Side-chain swaps in a minibinder against an AhpD-like protein from Nectriaceae

The binder covers a mostly helical surface near the N-terminus of the target, an AhpD-like protein from Nectriaceae. Leucines and alanines lie there among glutamines and negatively charged glutamates. The 80-residue minibinder meets this surface mainly with its first two helices. All structures and binding outcomes here are computational predictions, not experimental measurements.

Target sequence: MSQPSEKLLLGAQMTQKFLGEEILERIQETSRNDLPTQIGSEYIAEVCFSSYARPELQFRERSLMNIAMMIALNRGPELRIHVEAGLRNGLTQEQICEACRHAMIYCGVPAGRDALAAASDIFATVEARTKKGNSAKLA

Starting binder sequence: GKQNSKTMYNLILWVLNTFFRRLREAKKKVKNGESDDKEMKYIKKMIKKVIKWAKEQLSDENFEEFMKEYKELMKEFKKD

Co-folded model of the target and the binder:
Amino acid sequence: MSQPSEKLLLGAQMTQKFLGEEILERIQETSRNDLPTQIGSEYIAEVCFSSYARPELQFRERSLMNIAMMIALNRGPELRIHVEAGLRNGLTQEQICEACRHAMIYCGVPAGRDALAAASDIFATVEARTKKGNSAKLA
Amino acid sequence: GKQNSKTMYNLILWVLNTFFRRLREAKKKVKNGESDDKEMKYIKKMIKKVIKWAKEQLSDENFEEFMKEYKELMKEFKKD
Repeated sequence: MSQPSEKLLLGAQMTQKFLGEEILERIQETSRNDLPTQIGSEYIAEVCFSSYARPELQFRERSLMNIAMMIALNRGPELRIHVEAGLRNGLTQEQICEACRHAMIYCGVPAGRDALAAASDIFATVEARTKKGNSAKLA
Repeated sequence: GKQNSKTMYNLILWVLNTFFRRLREAKKKVKNGESDDKEMKYIKKMIKKVIKWAKEQLSDENFEEFMKEYKELMKEFKKD
């Protein structure tokens, strides 16, 4: 069941389910059609996202862990992805802010402050997208 | 909407292309006497699952386009 080819298919399916189409679209728009990108994308699907099919943690819980790890590793671009995925997968803005605050304890105030700034940017982007969609429906 | 359907199309097509690359590599191993054909058969089963996934997720129009890509990949695979 866990042969590499099955993990690739499962991982691609989990990538779509976890990130959703808007985040995935942006990843695709910046993706290159070359060997290094293919190697990375295959490994991410096959090893990373196939793991998301395991039932022990929900996507919401995985998002909390990912946010904390991206803060600790100082991975700003990936942090922004996981804040947005976190909202999509059921975290509230308040819960994400608490994760950033909690991370200050072990990662330091500057890292947590940067994380809160990233969260502000993502919250504004998502809220603007929602308001634009609602306005279009009312027209 | 339509935009989200293109994102899904690109993802599924990427998986299909990846499996065909692996299929071609497996065929070379069999030709070189480095392997039996079990890996090739397994990858072909996975390709069938990708086609099923595409049919379930894509609009009729996008599925027809996906199948055109599949047929071209299969044609090229059989040329060896």

Every swap is in the binder, and target residues are labelled as such. Each step is made on, and compared with, the working design, meaning the best one so far.

Step 1. After Thr18→Val + Met46→Val, the binder is predicted to bind about as before. In helix 1, Val18 still lies against target Leu8 and Glu42 but lacks the hydroxyl that bonded to target Gln38. In helix 2, Val46 keeps target Glu6 and loses target Ser5. A new salt bridge from Lys49 to target Glu6 may offset these losses. The starting sequence remains the working design.

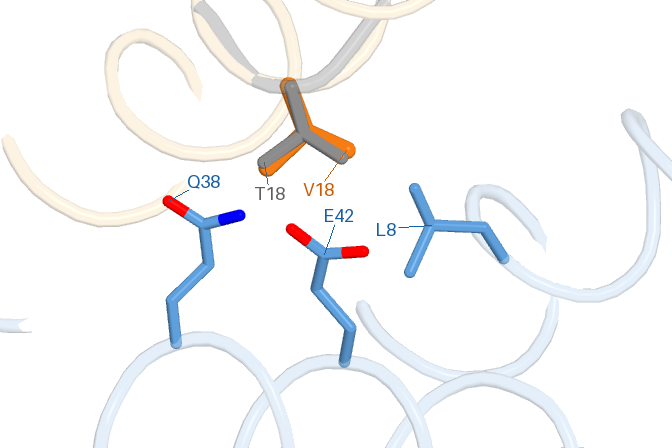
Thr18→Val beside target Leu8, Gln38 and Glu42, with the old side chain gray, the new one orange and target residues blue. Each close-up shows one of several predicted models, with close polar atoms joined by dashes; the text counts only contacts that most of the models share.

Step 2. The computed affinity of the Arg21→Tyr + Arg22→Met + Lys49→Arg variant comes out about even. The helix 1 arginines formed salt bridges with target Glu42 and, for Arg22, target Glu46. Tyr21 finds no lasting partner, Met22 only grazes the target, and Arg49 keeps lysine's contact with target Leu9. The bridges seem dispensable, perhaps because water competes for charged groups. The swaps are not kept.

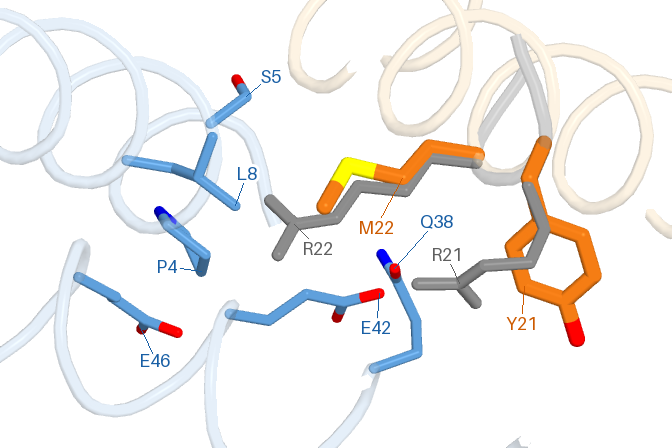
Arg22→Met and Arg21→Tyr near target Ser5, Leu8, Glu42 and Glu46.

Step 3. Asn4→Lys + Phe19→Trp gives a worse predicted binder. Lys4, in the N-terminal loop, touches target Glu21 as asparagine did. Phe19 in helix 1 covered target Ser5, Leu8 and Leu9, whereas Trp19 retains only target Leu8, and Tyr42 loses its hydrogen bond to target Glu6. The larger ring may fit poorly here. Both swaps are dropped.

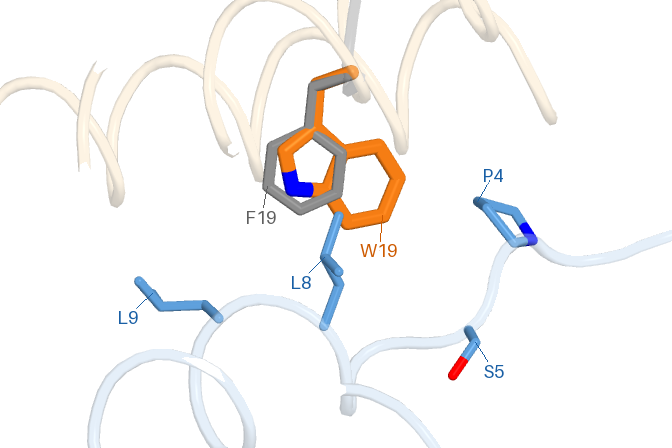
Phe19→Trp beside target Ser5, Leu8 and Leu9.

Step 4. With Asn4→Asp + Phe19→His + Arg22→Phe, the binder is expected to bind more loosely. Asp4 leaves target Glu21, plausibly through charge repulsion. His19 hydrogen-bonds to target Ser5 but loses target Leu9, while Phe22 trades its salt bridges for contact with target Ser5 and Leu8. A polar ring may suit the leucine patch poorly, though no swap is isolated. The working design stands.

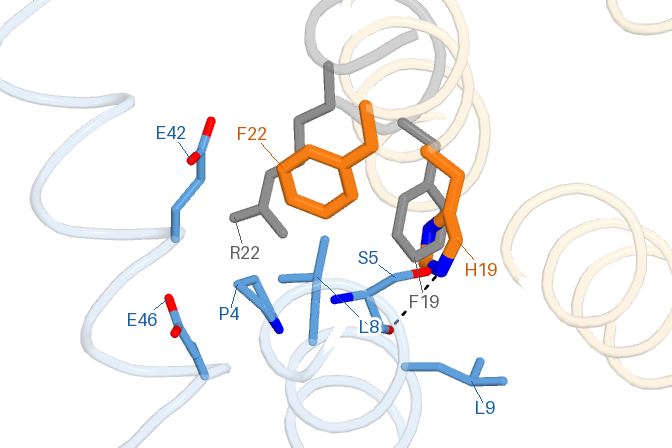
Phe19→His and Arg22→Phe near target Ser5, Leu8, Leu9, Glu42 and Glu46.

Step 5. The modelled affinity of the Asn4→Gly + Thr7→Ile + Arg22→Ala variant is about level with the working design. Gly4 only brushes target Glu21. Ile7, early in helix 1, preserves threonine's contacts with target Glu21, Leu24 and Glu25 and the backbone hydrogen bond to target Gln28. Ala22 exchanges the salt bridges for contact with target Pro4, again suggesting they are optional. Nothing is carried forward.

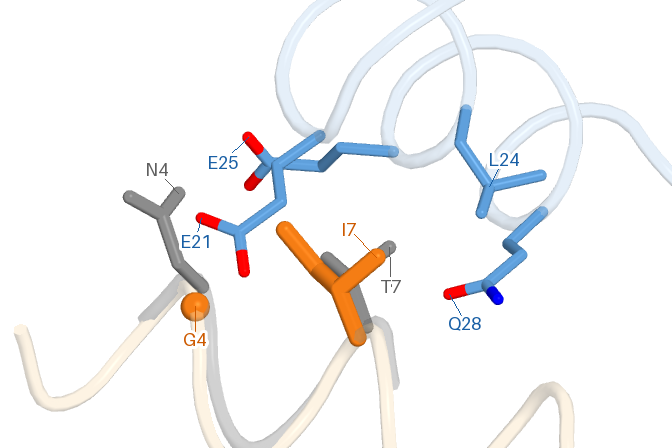
Thr7→Ile and Asn4→Gly beside target Glu21, Leu24, Glu25 and Gln28.

Step 6. Arg21→Pro + Lys49→Asn leaves predicted binding essentially unchanged. Pro21 gives up the bridge to target Glu42, and the shorter Asn49 scarcely reaches target Leu9. Asn4 gains a backbone hydrogen bond to target Glu21, which may compensate. Proline usually strains a helix, yet no net cost appears. Neither swap is retained.

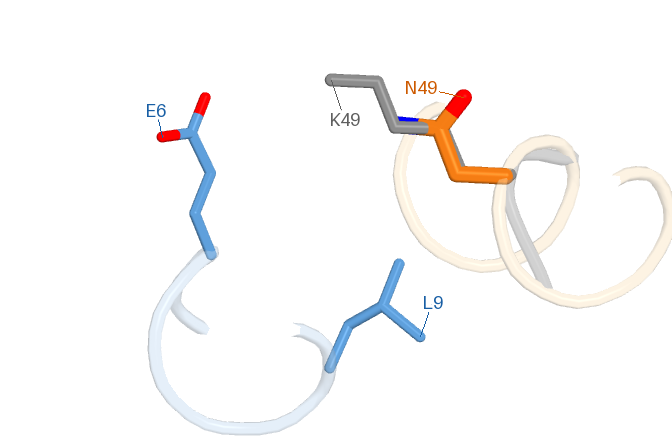
Lys49→Asn near target Glu6 and Leu9.

Step 7. After Thr7→Ala + Met8→Leu, the binder is predicted to bind more tightly. Ala7 loses target Glu21 but keeps target Leu24, Glu25 and the backbone bond to target Gln28. The binder's Leu8 rests on target Gln16, as methionine did. New hydrogen bonds join Asn10 to target Gln28, Arg22 to target Ser5, and Gln57 to target Gln16. Small, helix-favoring alanine may let helix 1 seat better, although either swap could be responsible. This becomes the working design.

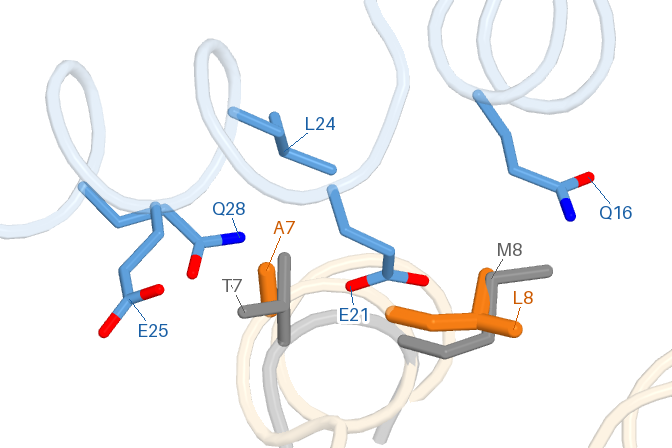
Thr7→Ala and Met8→Leu with target Gln16, Glu21, Leu24, Glu25 and Gln28.

Step 8. The computed affinity of the Phe19→Leu + Met46→Val + Val50→Thr variant comes out ahead. Leu19 keeps target Ser5 and Leu8, while Val46 adds target Leu9, which position 19 no longer touches. Thr50, like valine, only skims that leucine. Trp53 gains contact with target Gln16, and Tyr42 loses its bond to target Glu6. Smaller aliphatic side chains may let both helices settle together, but the credit is shared, and Val46 brought no net gain in step 1. All three swaps enter the working design.

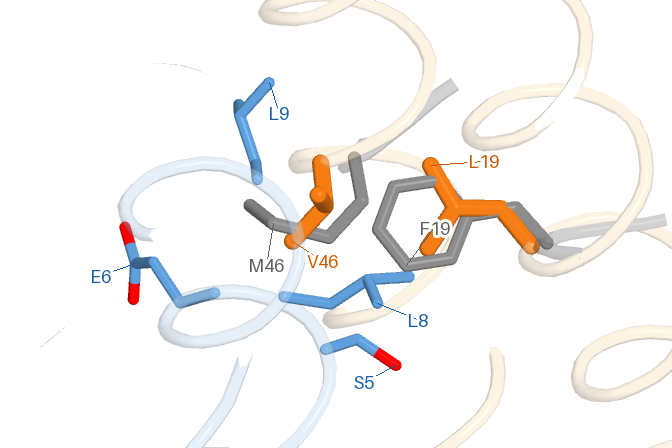
Met46→Val and Phe19→Leu against target Ser5, Glu6, Leu8 and Leu9.

Step 9. Val15→Glu + Lys49→Leu yields a weaker binder in the prediction. Val15 in helix 1 lightly touched target Leu8, Leu9 and Ala12. Glu15 presses against both leucines and bonds to the backbone of target Leu9, but placing a charge in this nonpolar patch is probably costly. Leu49 forfeits the salt bridge to target Glu6, and the bonds from Asn10 and Trp14 to target glutamines disappear. Both swaps are discarded.

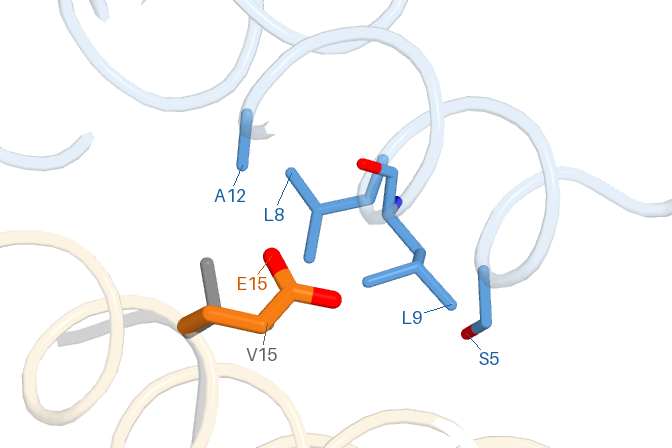
Val15→Glu near target Ser5, Leu8, Leu9 and Ala12.

Step 10. With Gln3→Tyr + Ala7→Arg + Trp14→His, the binder is expected to bind far more loosely. Trp14 in helix 1 spanned target Leu8, Gln38, Ser41, Glu42 and Ala45, whereas the smaller His14 reaches only target Gln38. Arg7 loses target Leu24 and the backbone bond to target Gln28, and loop residue 3 shifts from target Glu21 to Glu25. Losing the broad indole ring is a likely cause, though not an isolated one. The working design is unchanged.

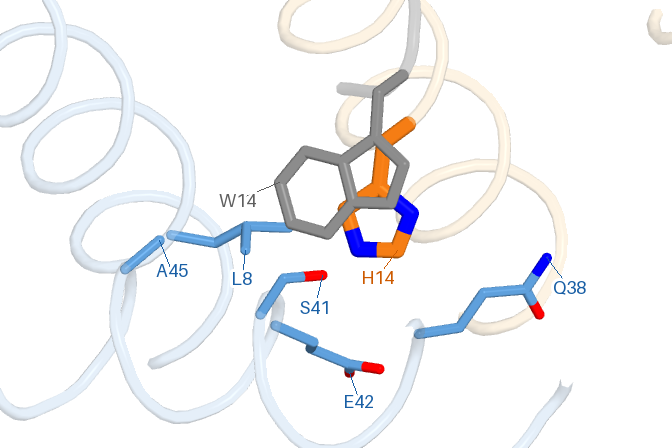
Trp14→His with target Leu8, Gln38, Ser41, Glu42 and Ala45.

Step 11. The modelled affinity of the Ile43→His + Lys49→Arg variant comes out roughly even. In helix 2, His43 turns a faint contact with target Ser5 into a hydrogen bond. Arg49 stays on target Leu9 but lacks the bridge to target Glu6. The polar gain and loss may cancel, and the swaps are set aside.

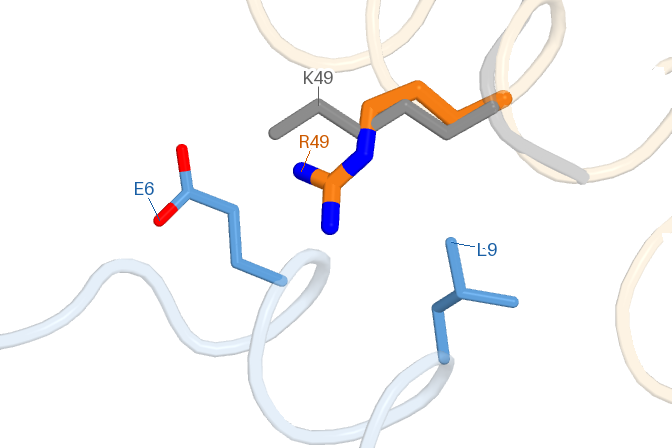
Lys49→Arg beside target Glu6 and Leu9.

Step 12. Ser5→Lys + Trp14→Ile + Trp53→Gln makes a much worse predicted binder. Lys5 keeps the loop's contact with target Glu21, but Ile14 has no stable partner. Trp53 in helix 2 covered target Leu9, Ala12, Gln13 and Gln16. Gln53 bonds to target Gln13 and keeps target Leu9, yet loses the other two. Removing both tryptophans probably sacrifices much buried surface. None of the swaps is kept.

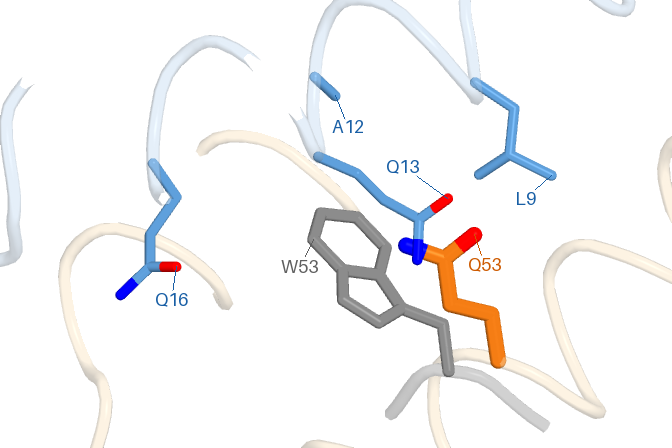
Trp53→Gln with target Leu9, Ala12, Gln13 and Gln16.

Step 13. After Ala7→Leu + Leu11→Glu + Thr50→Phe, the binder is predicted to bind much more weakly. No reliable bound arrangement emerges, so new contacts cannot be described. Leu11 in helix 1 sat against target Ala12, Gln16 and Leu24, a largely nonpolar site where a charge should be unfavorable. Added bulk at positions 7 and 50 may contribute, although Ile7 was tolerated in step 5. The variant is dropped.

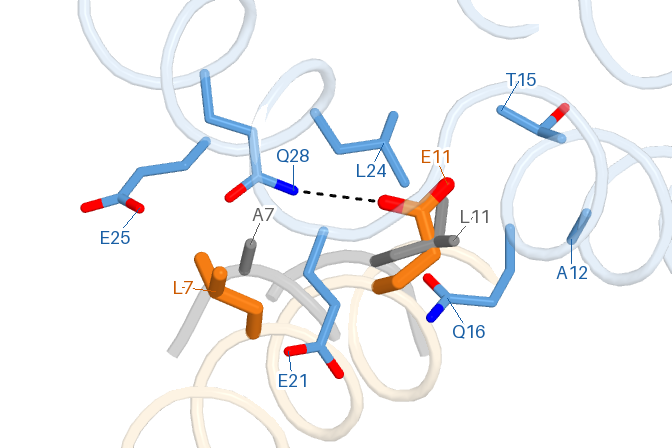
Ala7→Leu and Leu11→Glu near target Ala12, Gln16, Leu24, Glu25 and Gln28.

Step 14. The computed affinity of the Lys49→Arg + Glu72→Lys variant roughly matches the working design. Arg49 preserves the bridge to target Glu6 but leaves target Leu9. Position 72, in helix 3, makes no lasting target contact with either charge. Trp14 and Thr18 lose their bonds to target Gln38 without evident net cost. The working design stays.

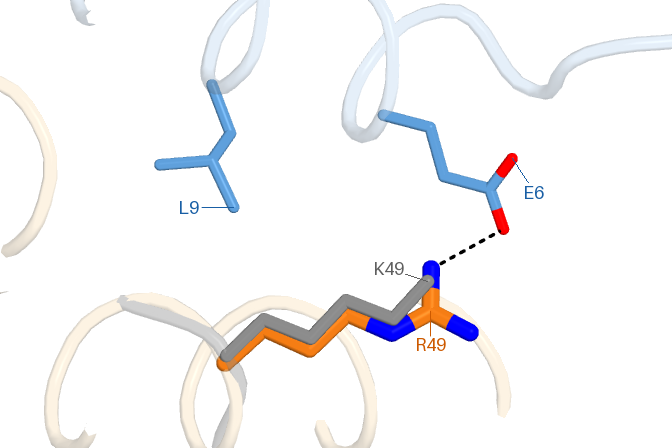
Lys49→Arg near target Glu6 and Leu9.

Step 15. Thr18→Val + Lys49→Arg brings no clear change in predicted binding. Arg49 reproduces lysine's contacts with target Glu6 and Leu9. As in step 1, Val18 keeps target Leu8 and Glu42, while both it and Trp14 lose target Gln38. Valine's similar shape seems sufficient without the hydroxyl. The swaps are not adopted.

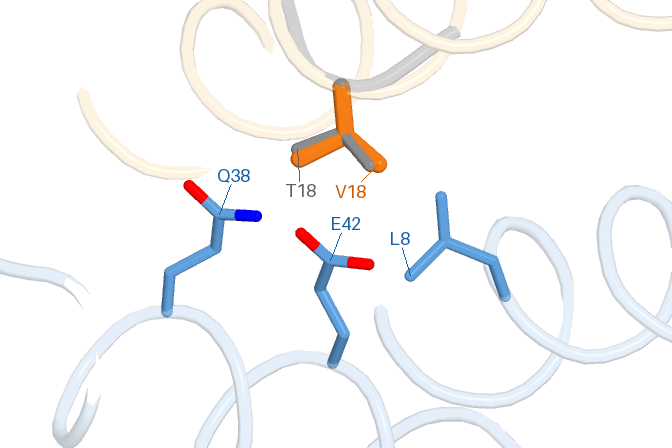
Thr18→Val with target Leu8, Gln38 and Glu42.

Step 16. With Leu11→Tyr + Thr18→Tyr + Trp53→Tyr, the binder is expected to bind far less tightly. Tyr11 bonds to target Thr15 but leaves target Gln16, and Tyr18 loses the bond to target Gln38. Tyr53 still bonds to target Gln16 but no longer covers target Leu9 or Ala12. Ala7 also loses target Leu24. The larger side chains may displace helix 1 while Tyr53 buries less nonpolar surface. These swaps are discarded.

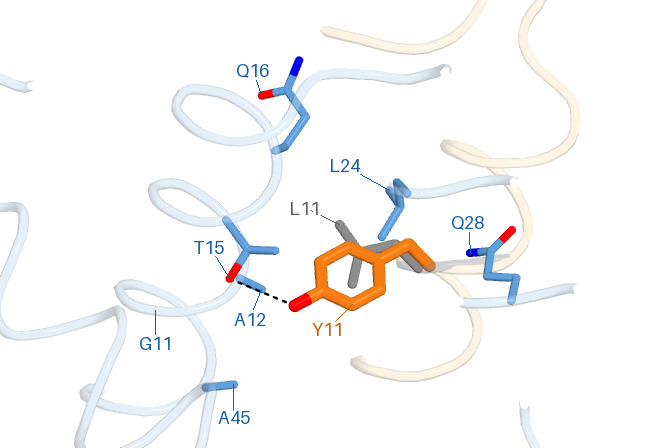
Leu11→Tyr among target Ala12, Thr15, Gln16 and Leu24.

The best design overall comes from step 8 and carries Thr7→Ala + Met8→Leu + Phe19→Leu + Met46→Val + Val50→Thr. It is predicted to bind far better than the starting binder, with a confidently modelled interface.

Final binder sequence: GKQNSKALYNLILWVLNTLFRRLREAKKKVKNGESDDKEMKYIKKVIKKTIKWAKEQLSDENFEEFMKEYKELMKEFKKD

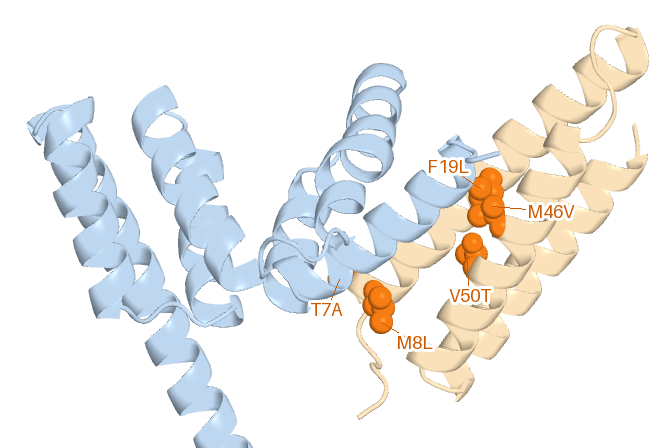
The final complex, with the target pale blue, the binder pale orange and side chains that differ from the start as orange spheres.

For this target, the predictions favor a nonpolar core on the binder: Leu11 against target Ala12 and Leu24, Trp14 across target Leu8 and Ala45, and Trp53 over target Leu9 through Gln16. Every variant replacing one of these fares far worse, though always with other swaps present. Around the core, they favor small Ala7 and aliphatic Leu8, Leu19 and Val46, with threonine or valine at 18. Arg21, Arg22 and Lys49 complement the target's glutamates but appear replaceable. The predictions argue against shrinking either tryptophan, placing a charge at 11 or 15, using tyrosine at 11, or putting tryptophan or histidine at 19. New hydrogen bonds do not appear to repay the loss of well-fitted nonpolar contact.